# Mutating a helical minibinder against Csm2

The target is the CRISPR system Cms protein Csm2 from Epsilonproteobacteria, or possibly one domain of it.

Target sequence: MIVLNLKEDKELLNETAKEWAEKIKRTKKTQVRNFYDKVLELEEKIKKEDFDDVLPFIKMLNSKVAYAVNRRVASREFQEMIESCIKQIDTKEKFNTFKLFFEAVIGFYKGE

Starting binder sequence: QSISERIIELIEEILRIAVELGPEAMEDFIEVLDTLEKGPSLEEMLRELEALLEEMEEMYRRRQ

In silico complex, binder last:
């Protein structure tokens, strides 16, 4: 269970991220990084626009990860990670926490 | 209901249908999303997604 709240999970950016890096190891690093690049693009959009207007684009990550799984370039564990996070994102603060979590997961990632 | 909320609902519904239709429909859907990310207002995005949903529903009915 991913909880996008550093006060509720003080290990979110450490042990929790390390565990998820292991869970998603079957998704190639390039695919994991492609999705992180999309998160960085969304971060820039949030700086320029009202958050509520950006939310549809954040939710689009669910469609994109479903497509990646259907093409077998991403694992179901990666889809689970993305979907679990995206459903929690209803504020700019939750998005920022998601970005930090995702960054930490990439930092621990040891797959190919 | 806000325009953003309606857009989210449309995306979720189109995704469900595209999964049922298969890989080609999924690819078409993602190509539309990629195009929509690049520029149109939320109002134009809404209209394009409504049109896509109608298209996907018709394709689904034809397979029945």
């Amino acid at each position: 269970m991913i909880v996008l709240n550093l006060k509720e999970d003080k290990e979110l950016l450490n042990e929790t991220a390390k565990e998820w890096a292991e869970k998603i190891k079957r998704t190639k690093k390039t695919q994991v990084r492609n999705f992180y690049d999309k998160v960085l693009e969304l971060e820039e959009k949030i700086k320029k626009e009202d958050f509520d207007d950006v939310l549809p684009f954040i939710k689009m990550l669910n469609s994109k990860v479903a497509y990646a799984v259907n093409r077998r370039v991403a694992s179901r564990e990666f889809q689970e990670m993305i979907e679990s996070c995206i459903k929690q994102i209803d504020t700019k603060e939750k998005f920022n926490t998601f970005k930090l979590f995702f960054e930490a997961v990439i930092g621990f990632y040891k797959g190919e | 209901q806000s325009i953003s909320e309606r857009i989210i609902e449309l995306i979720e519904e189109i995704l469900r249908i595209a999964v049922e239709l298969g890989p080609e429909a999924m690819e078409d859907f993602i190509e539309v999303l990629d195009t929509l990310e690049k520029g149109p207002s939320l109002e134009e995005m809404l209209r394009e997604l409504e049109a896509l949903l109608e298209e996907m529903e018709e394709m689904y009915r034809r397979r029945q």

The site is helical, with a hydrophobic patch formed by the target's Leu55, Pro56, Phe57 and Met60. It also includes acidic Glu41, Asp52 and Asp53, basic Lys59 and Lys64, and a stretch running through Ser63, Ala66, Tyr67 and Asn70. The 64-residue binder meets it with three helices, and the starting design is the current lead until something improves on it. All structures and outcomes here come from computational prediction, not measurement.

## Round 1: asparagine in place of Leu42

This mutant is predicted to bind far worse. Leu42, on binder helix 3, rests against the target's Asp53 and Phe57, whereas asparagine only grazes Asp53. A polar amide is probably a poor substitute for leucine beside the hydrophobic patch.

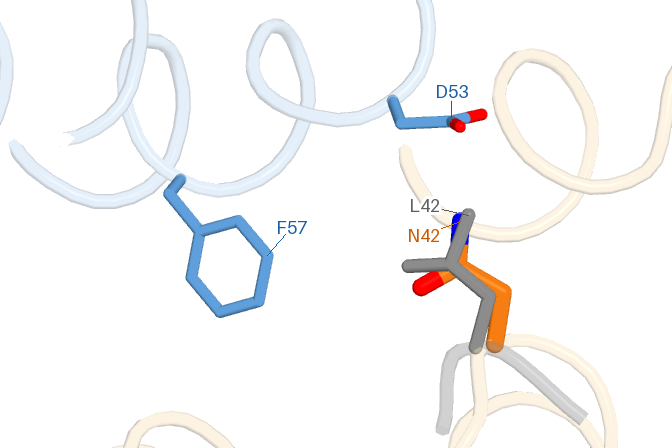
Asparagine (orange) in place of binder Leu42 (gray), with target Asp53 and Phe57 (blue). The close-ups each come from a single predicted structure, whose polar contacts are dashed; only those that persist from model to model count as bonds in the text.

## Round 2: proline in place of Glu37

Predicted binding is far worse. Glu37, on helix 2, lies against target Phe57 and Met60 and forms a salt bridge with target Lys64. The proline mutant cannot be placed reliably on the target. Proline lacks both the charge and a backbone amide hydrogen, so it may disturb the helix as well as remove the bridge.

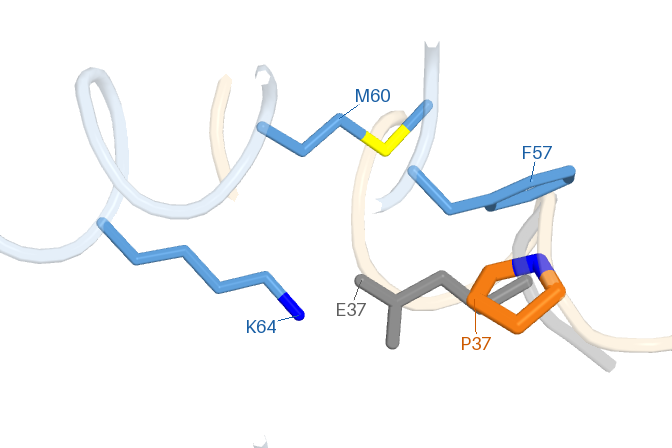
Proline in place of Glu37, with target Phe57, Met60 and Lys64.

## Round 3: leucine in place of Ile11

The mutant is predicted to bind better and becomes the current lead. Both side chains reach from helix 1 to target Met60, so the contacts do not explain the gain. Leucine generally suits helices better than beta-branched isoleucine, which may contribute.

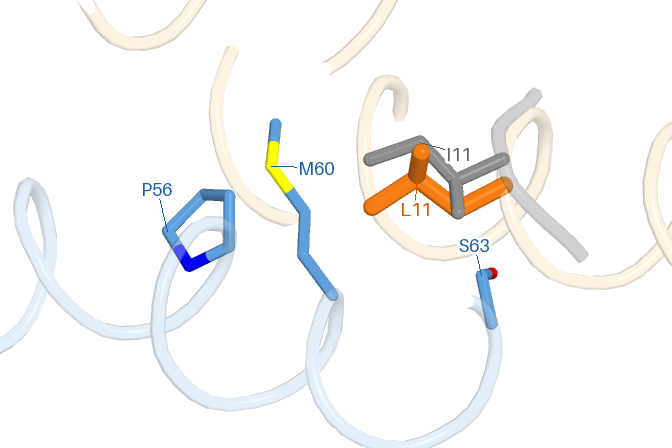
Leucine in place of Ile11, with target Pro56, Met60 and Ser63.

## Round 4: isoleucine in place of Leu15, aspartate of Glu27, valine of Leu33, proline of Glu37

This combination is predicted to bind far worse than the current lead, and its placement is uncertain. In the lead, Leu15 meets target Ser63 and Ala66, and Leu33 meets target Met60. Proline at 37 is damaging alone and could account for the result, leaving the other mutations unjudged.

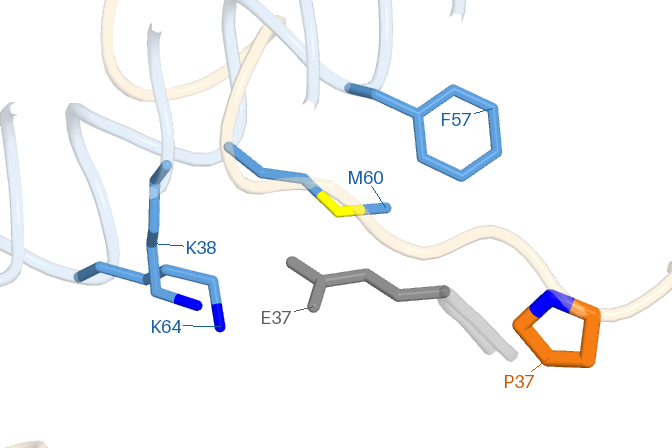
Proline in place of Glu37, overlaid on the earlier design's pose, with target Lys38, Phe57, Met60 and Lys64.

## Round 5: alanine in place of Leu15, glutamine of Glu27, phenylalanine of Ile30, glutamine of Met45

Together these make predicted binding far worse, and no trustworthy arrangement emerges. In the current lead, Ile30 nestles among target Ser63, Lys64 and Tyr67, while Met45 covers target Phe57 and Met60. Crowding at 30 or added polarity at 45 could be responsible, but neither is tested alone.

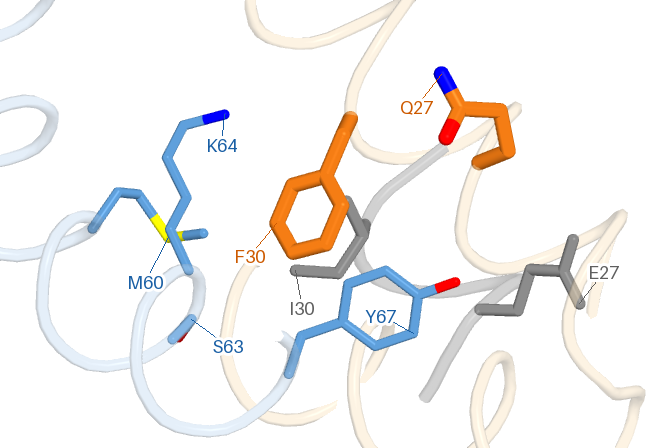
Phenylalanine in place of Ile30 and glutamine in place of Glu27, with target Met60, Ser63, Lys64 and Tyr67.

## Round 6: proline in place of Ser4, histidine of Pro23, arginine of Glu27, phenylalanine of Leu36

This set is predicted to bind better, and all four mutations join Leu11 in the current lead. Pro4 gives up serine's hydrogen bond to the target's Asp52 backbone but sits against Asp52 and Pro56. Proline is usually easier to accommodate near a helix's start, as here.

His23, where proline had no stable contact, meets target Tyr67 and hydrogen-bonds to Asn70. Arg27 lies against that same tyrosine, which glutamate only brushed. Phe36 reaches target Met60, whereas leucine merely skimmed Phe57.

Elsewhere, binder Met26 gains target Asn70, binder Glu37 loses target Phe57 and Met60, and binder Met45 loses target Met60. Fuller coverage around Tyr67 plausibly helps, but no single mutation can take the credit.

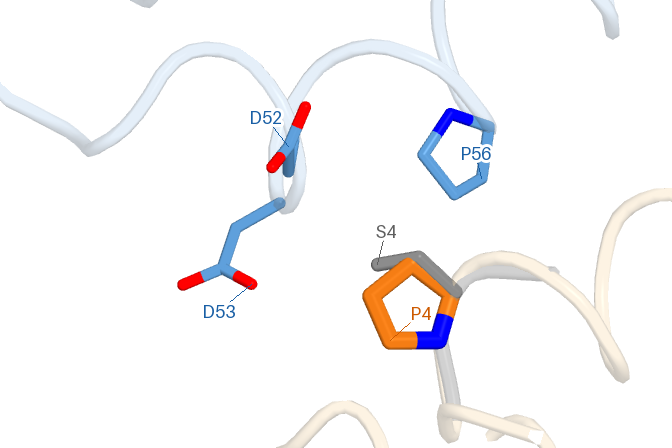
Proline in place of Ser4, with target Asp52, Asp53 and Pro56.

## Round 7: glutamine in place of Pro4, glutamate of Leu11, tyrosine of His23, asparagine of Asp34

The result is predicted to bind worse. Gln4 adds a hydrogen bond to target Asp53, but Tyr23 lacks histidine's bond to target Asn70, and binder Met26 also loses that partner. Glu11 puts a charge against the target's hydrophobic Met60, while position 34 stays marginal to target Lys64. The new charge or the losses at Asn70 may outweigh the added bond.

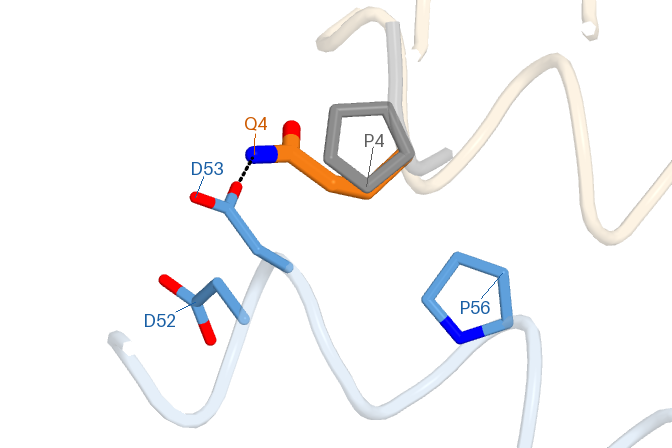
Glutamine in place of Pro4, with target Asp52, Asp53 and Pro56.

## Round 8: valine in place of Leu11, glycine of Arg27, leucine of Phe36, isoleucine of Leu42

The prediction here is far worse binding. Val11 keeps target Met60, but Leu36 loses it, and Gly27 and Ile42 scarcely reach target Tyr67 and Asp53, respectively. Binder His23 shifts from target Tyr67 to Arg71. Thinner packing in several places probably outweighs the gains, which include a salt bridge from binder Asp34 to target Lys64.

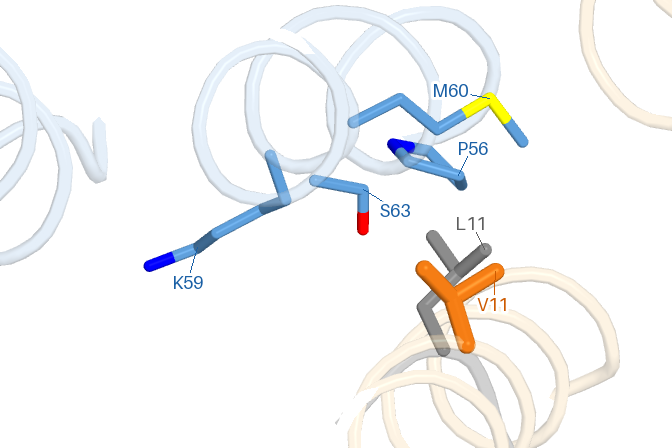
Valine in place of Leu11, with target Pro56, Lys59, Met60 and Ser63.

## Round 9: valine in place of Glu48

Predicted binding is about the same, so the current lead stands. Neither side chain at this helix 3 position makes lasting contact with the target.

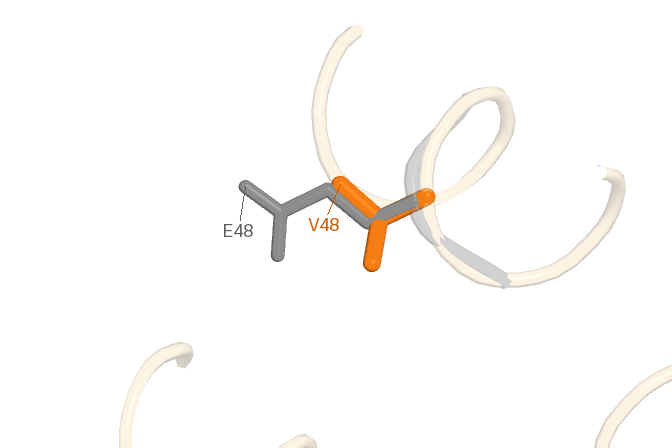
Valine in place of Glu48, with no target residue near enough to draw.

## Round 10: alanine in place of Arg16

The mutant is predicted to bind about as well as the current lead and is not kept. Neither residue engages the target from helix 1, which likely explains why losing the charge matters little.

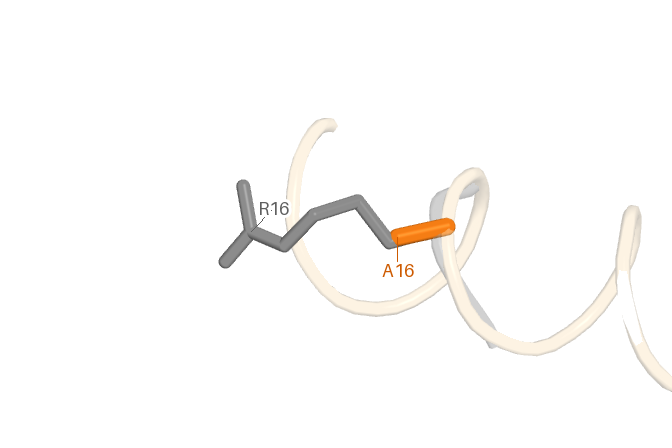
Alanine in place of Arg16, with no target residue within drawing range.

## Round 11: glutamate in place of Met26, threonine of Arg27, tyrosine of Leu33, aspartate of Glu37

These helix 2 mutations are predicted to make binding far worse, leaving no dependable pose. In the current lead, Met26 spans target Ala66, Tyr67 and Asn70, Arg27 meets Tyr67, Leu33 meets Met60, and Glu37 pairs with Lys64. Charge at 26, bulk at 33 or shorter reach at 27 and 37 could each contribute.

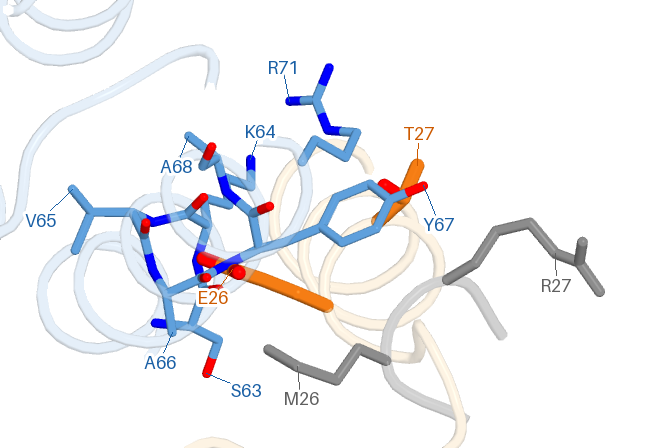
Glutamate in place of Met26 and threonine in place of Arg27, overlaid on the earlier design's pose, with target residues including Ala66, Tyr67 and Arg71.

## Round 12: methionine in place of Gln1

Predicted binding is essentially unchanged, and glutamine stays. This position lies in the binder's terminal loop, where neither residue holds a target contact.

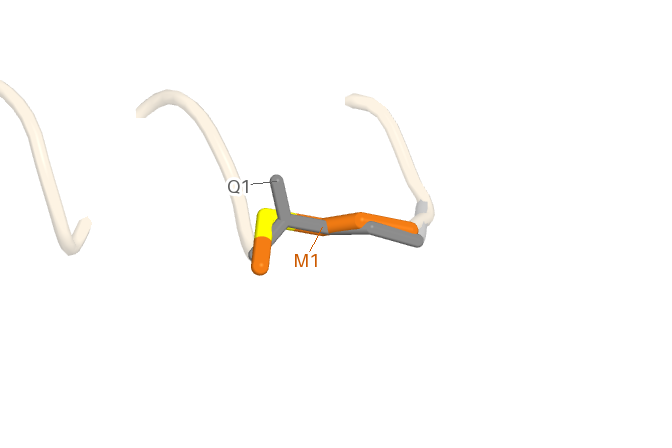
Methionine in place of Gln1, with no target residue close enough to show.

## Round 13: asparagine in place of Leu15

This mutant is predicted to bind about equally well and is not carried forward. Asn15 keeps target Ser63 but loses Ala66, while binder Leu11 picks up target Pro56. A polar side chain may be tolerable beside serine, or the new contact may offset the loss.

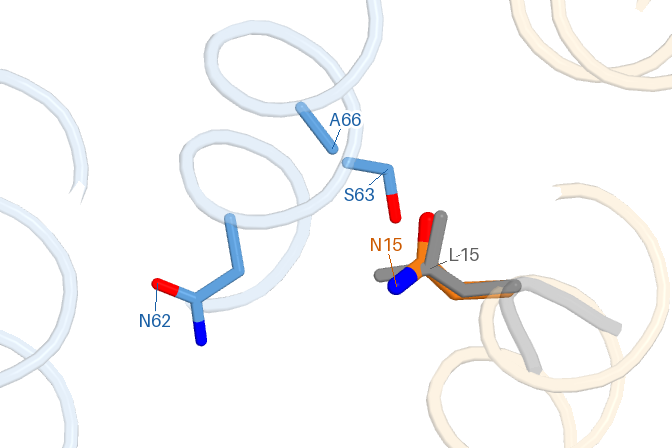
Asparagine in place of Leu15, with target Asn62, Ser63 and Ala66.

## Round 14: tyrosine in place of Ile8

With tyrosine, the design is predicted to bind far worse. Ile8, on helix 1, fits against target Leu55, Pro56 and Lys59, but tyrosine retains only Lys59. The larger ring apparently cannot settle into the hydrophobic spot that isoleucine fills.

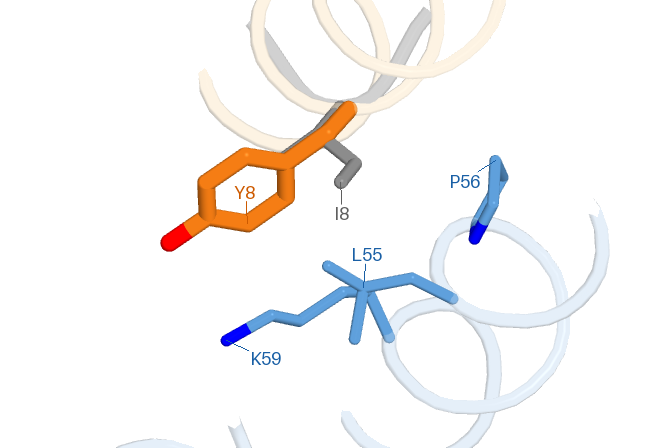
Tyrosine in place of Ile8, with target Leu55, Pro56 and Lys59.

## Round 15: glutamine in place of Met26, leucine of Phe36, phenylalanine of Leu42, glutamate of Met59

Binding is predicted to be worse. Gln26 hydrogen-bonds to the target's Tyr67 backbone but loses Ala66, as does binder Leu15, and Leu36 no longer reaches target Met60. Phe42 adds target Phe57, while binder position 59 remains unengaged. Salt bridges appear from binder Asp34 and Glu37 to target Lys64 and Lys38, respectively. Lost nonpolar packing may outweigh these additions, though the mutations' effects cannot be separated.

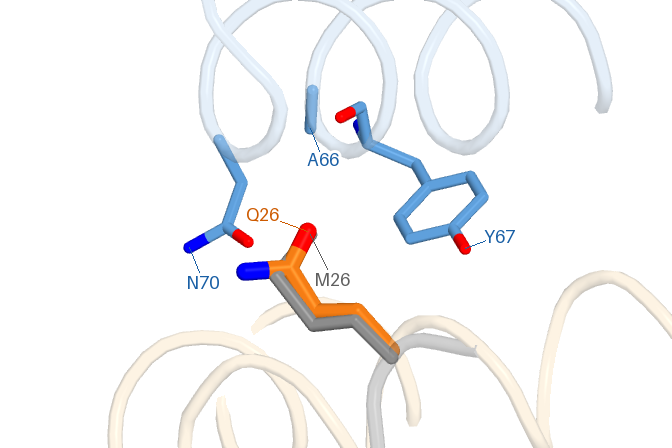
Glutamine in place of Met26, with target Ala66, Tyr67 and Asn70.

## Round 16: glycine in place of Glu37

The glycine mutant is predicted to bind worse. Glu37 bridges to target Lys64, despite lying near the like-charged target Glu41. Glycine only skims target Lys45 and Phe57, and binder Met26 loses target Asn70. The missing bridge and a more flexible helix are both plausible causes.

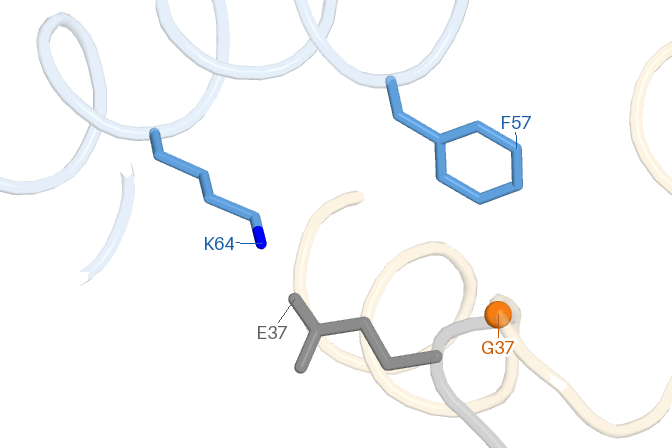
Glycine in place of Glu37, with target Phe57 and Lys64.

## The final design

The best design is the lead from round 6, carrying Pro4, Leu11, His23, Arg27 and Phe36. It is predicted to bind better than the start, with a confidently modelled interface.

Final sequence: QSIPERIIELLEEILRIAVELGHEAMRDFIEVLDTFEKGPSLEEMLRELEALLEEMEEMYRRRQ

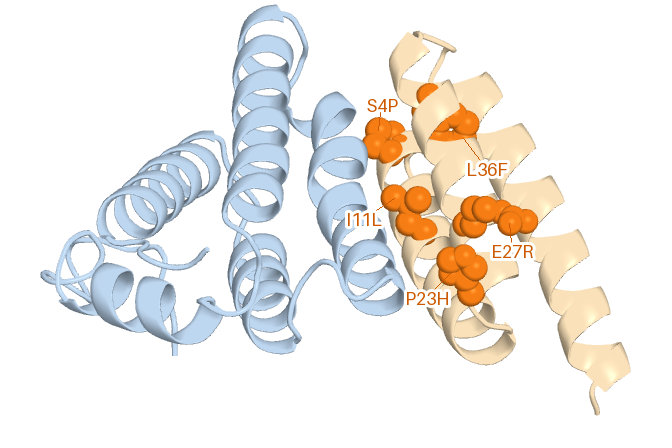
The final complex, with the target pale blue, the binder pale orange and side chains that differ from the start as orange spheres.

## What this target wants from a binder

Over the target's hydrophobic patch, the predictions favor nonpolar side chains of the right shape. Single mutations support isoleucine over tyrosine at binder position 8, leucine over isoleucine at 11, and leucine over asparagine at 42. Binder Pro4, Ile7, Leu33, Phe36 and Met45 complete this cover, although none is tested alone.

Around target Tyr67 and Asn70, the favored design offers hydrogen-bonding His23, nonpolar Met26 and Ile30, and long Arg27, supported only by grouped mutations. At binder position 37, the predictions prefer glutamate, which suits a helix and reaches target Lys64, to proline or glycine.

Binder positions 1, 15, 16 and 48 tolerate the substitutions tried. Elsewhere, the predictions argue against helix breakers at 37, a bulky ring at 8, and giving up packing in exchange for extra hydrogen bonds or salt bridges.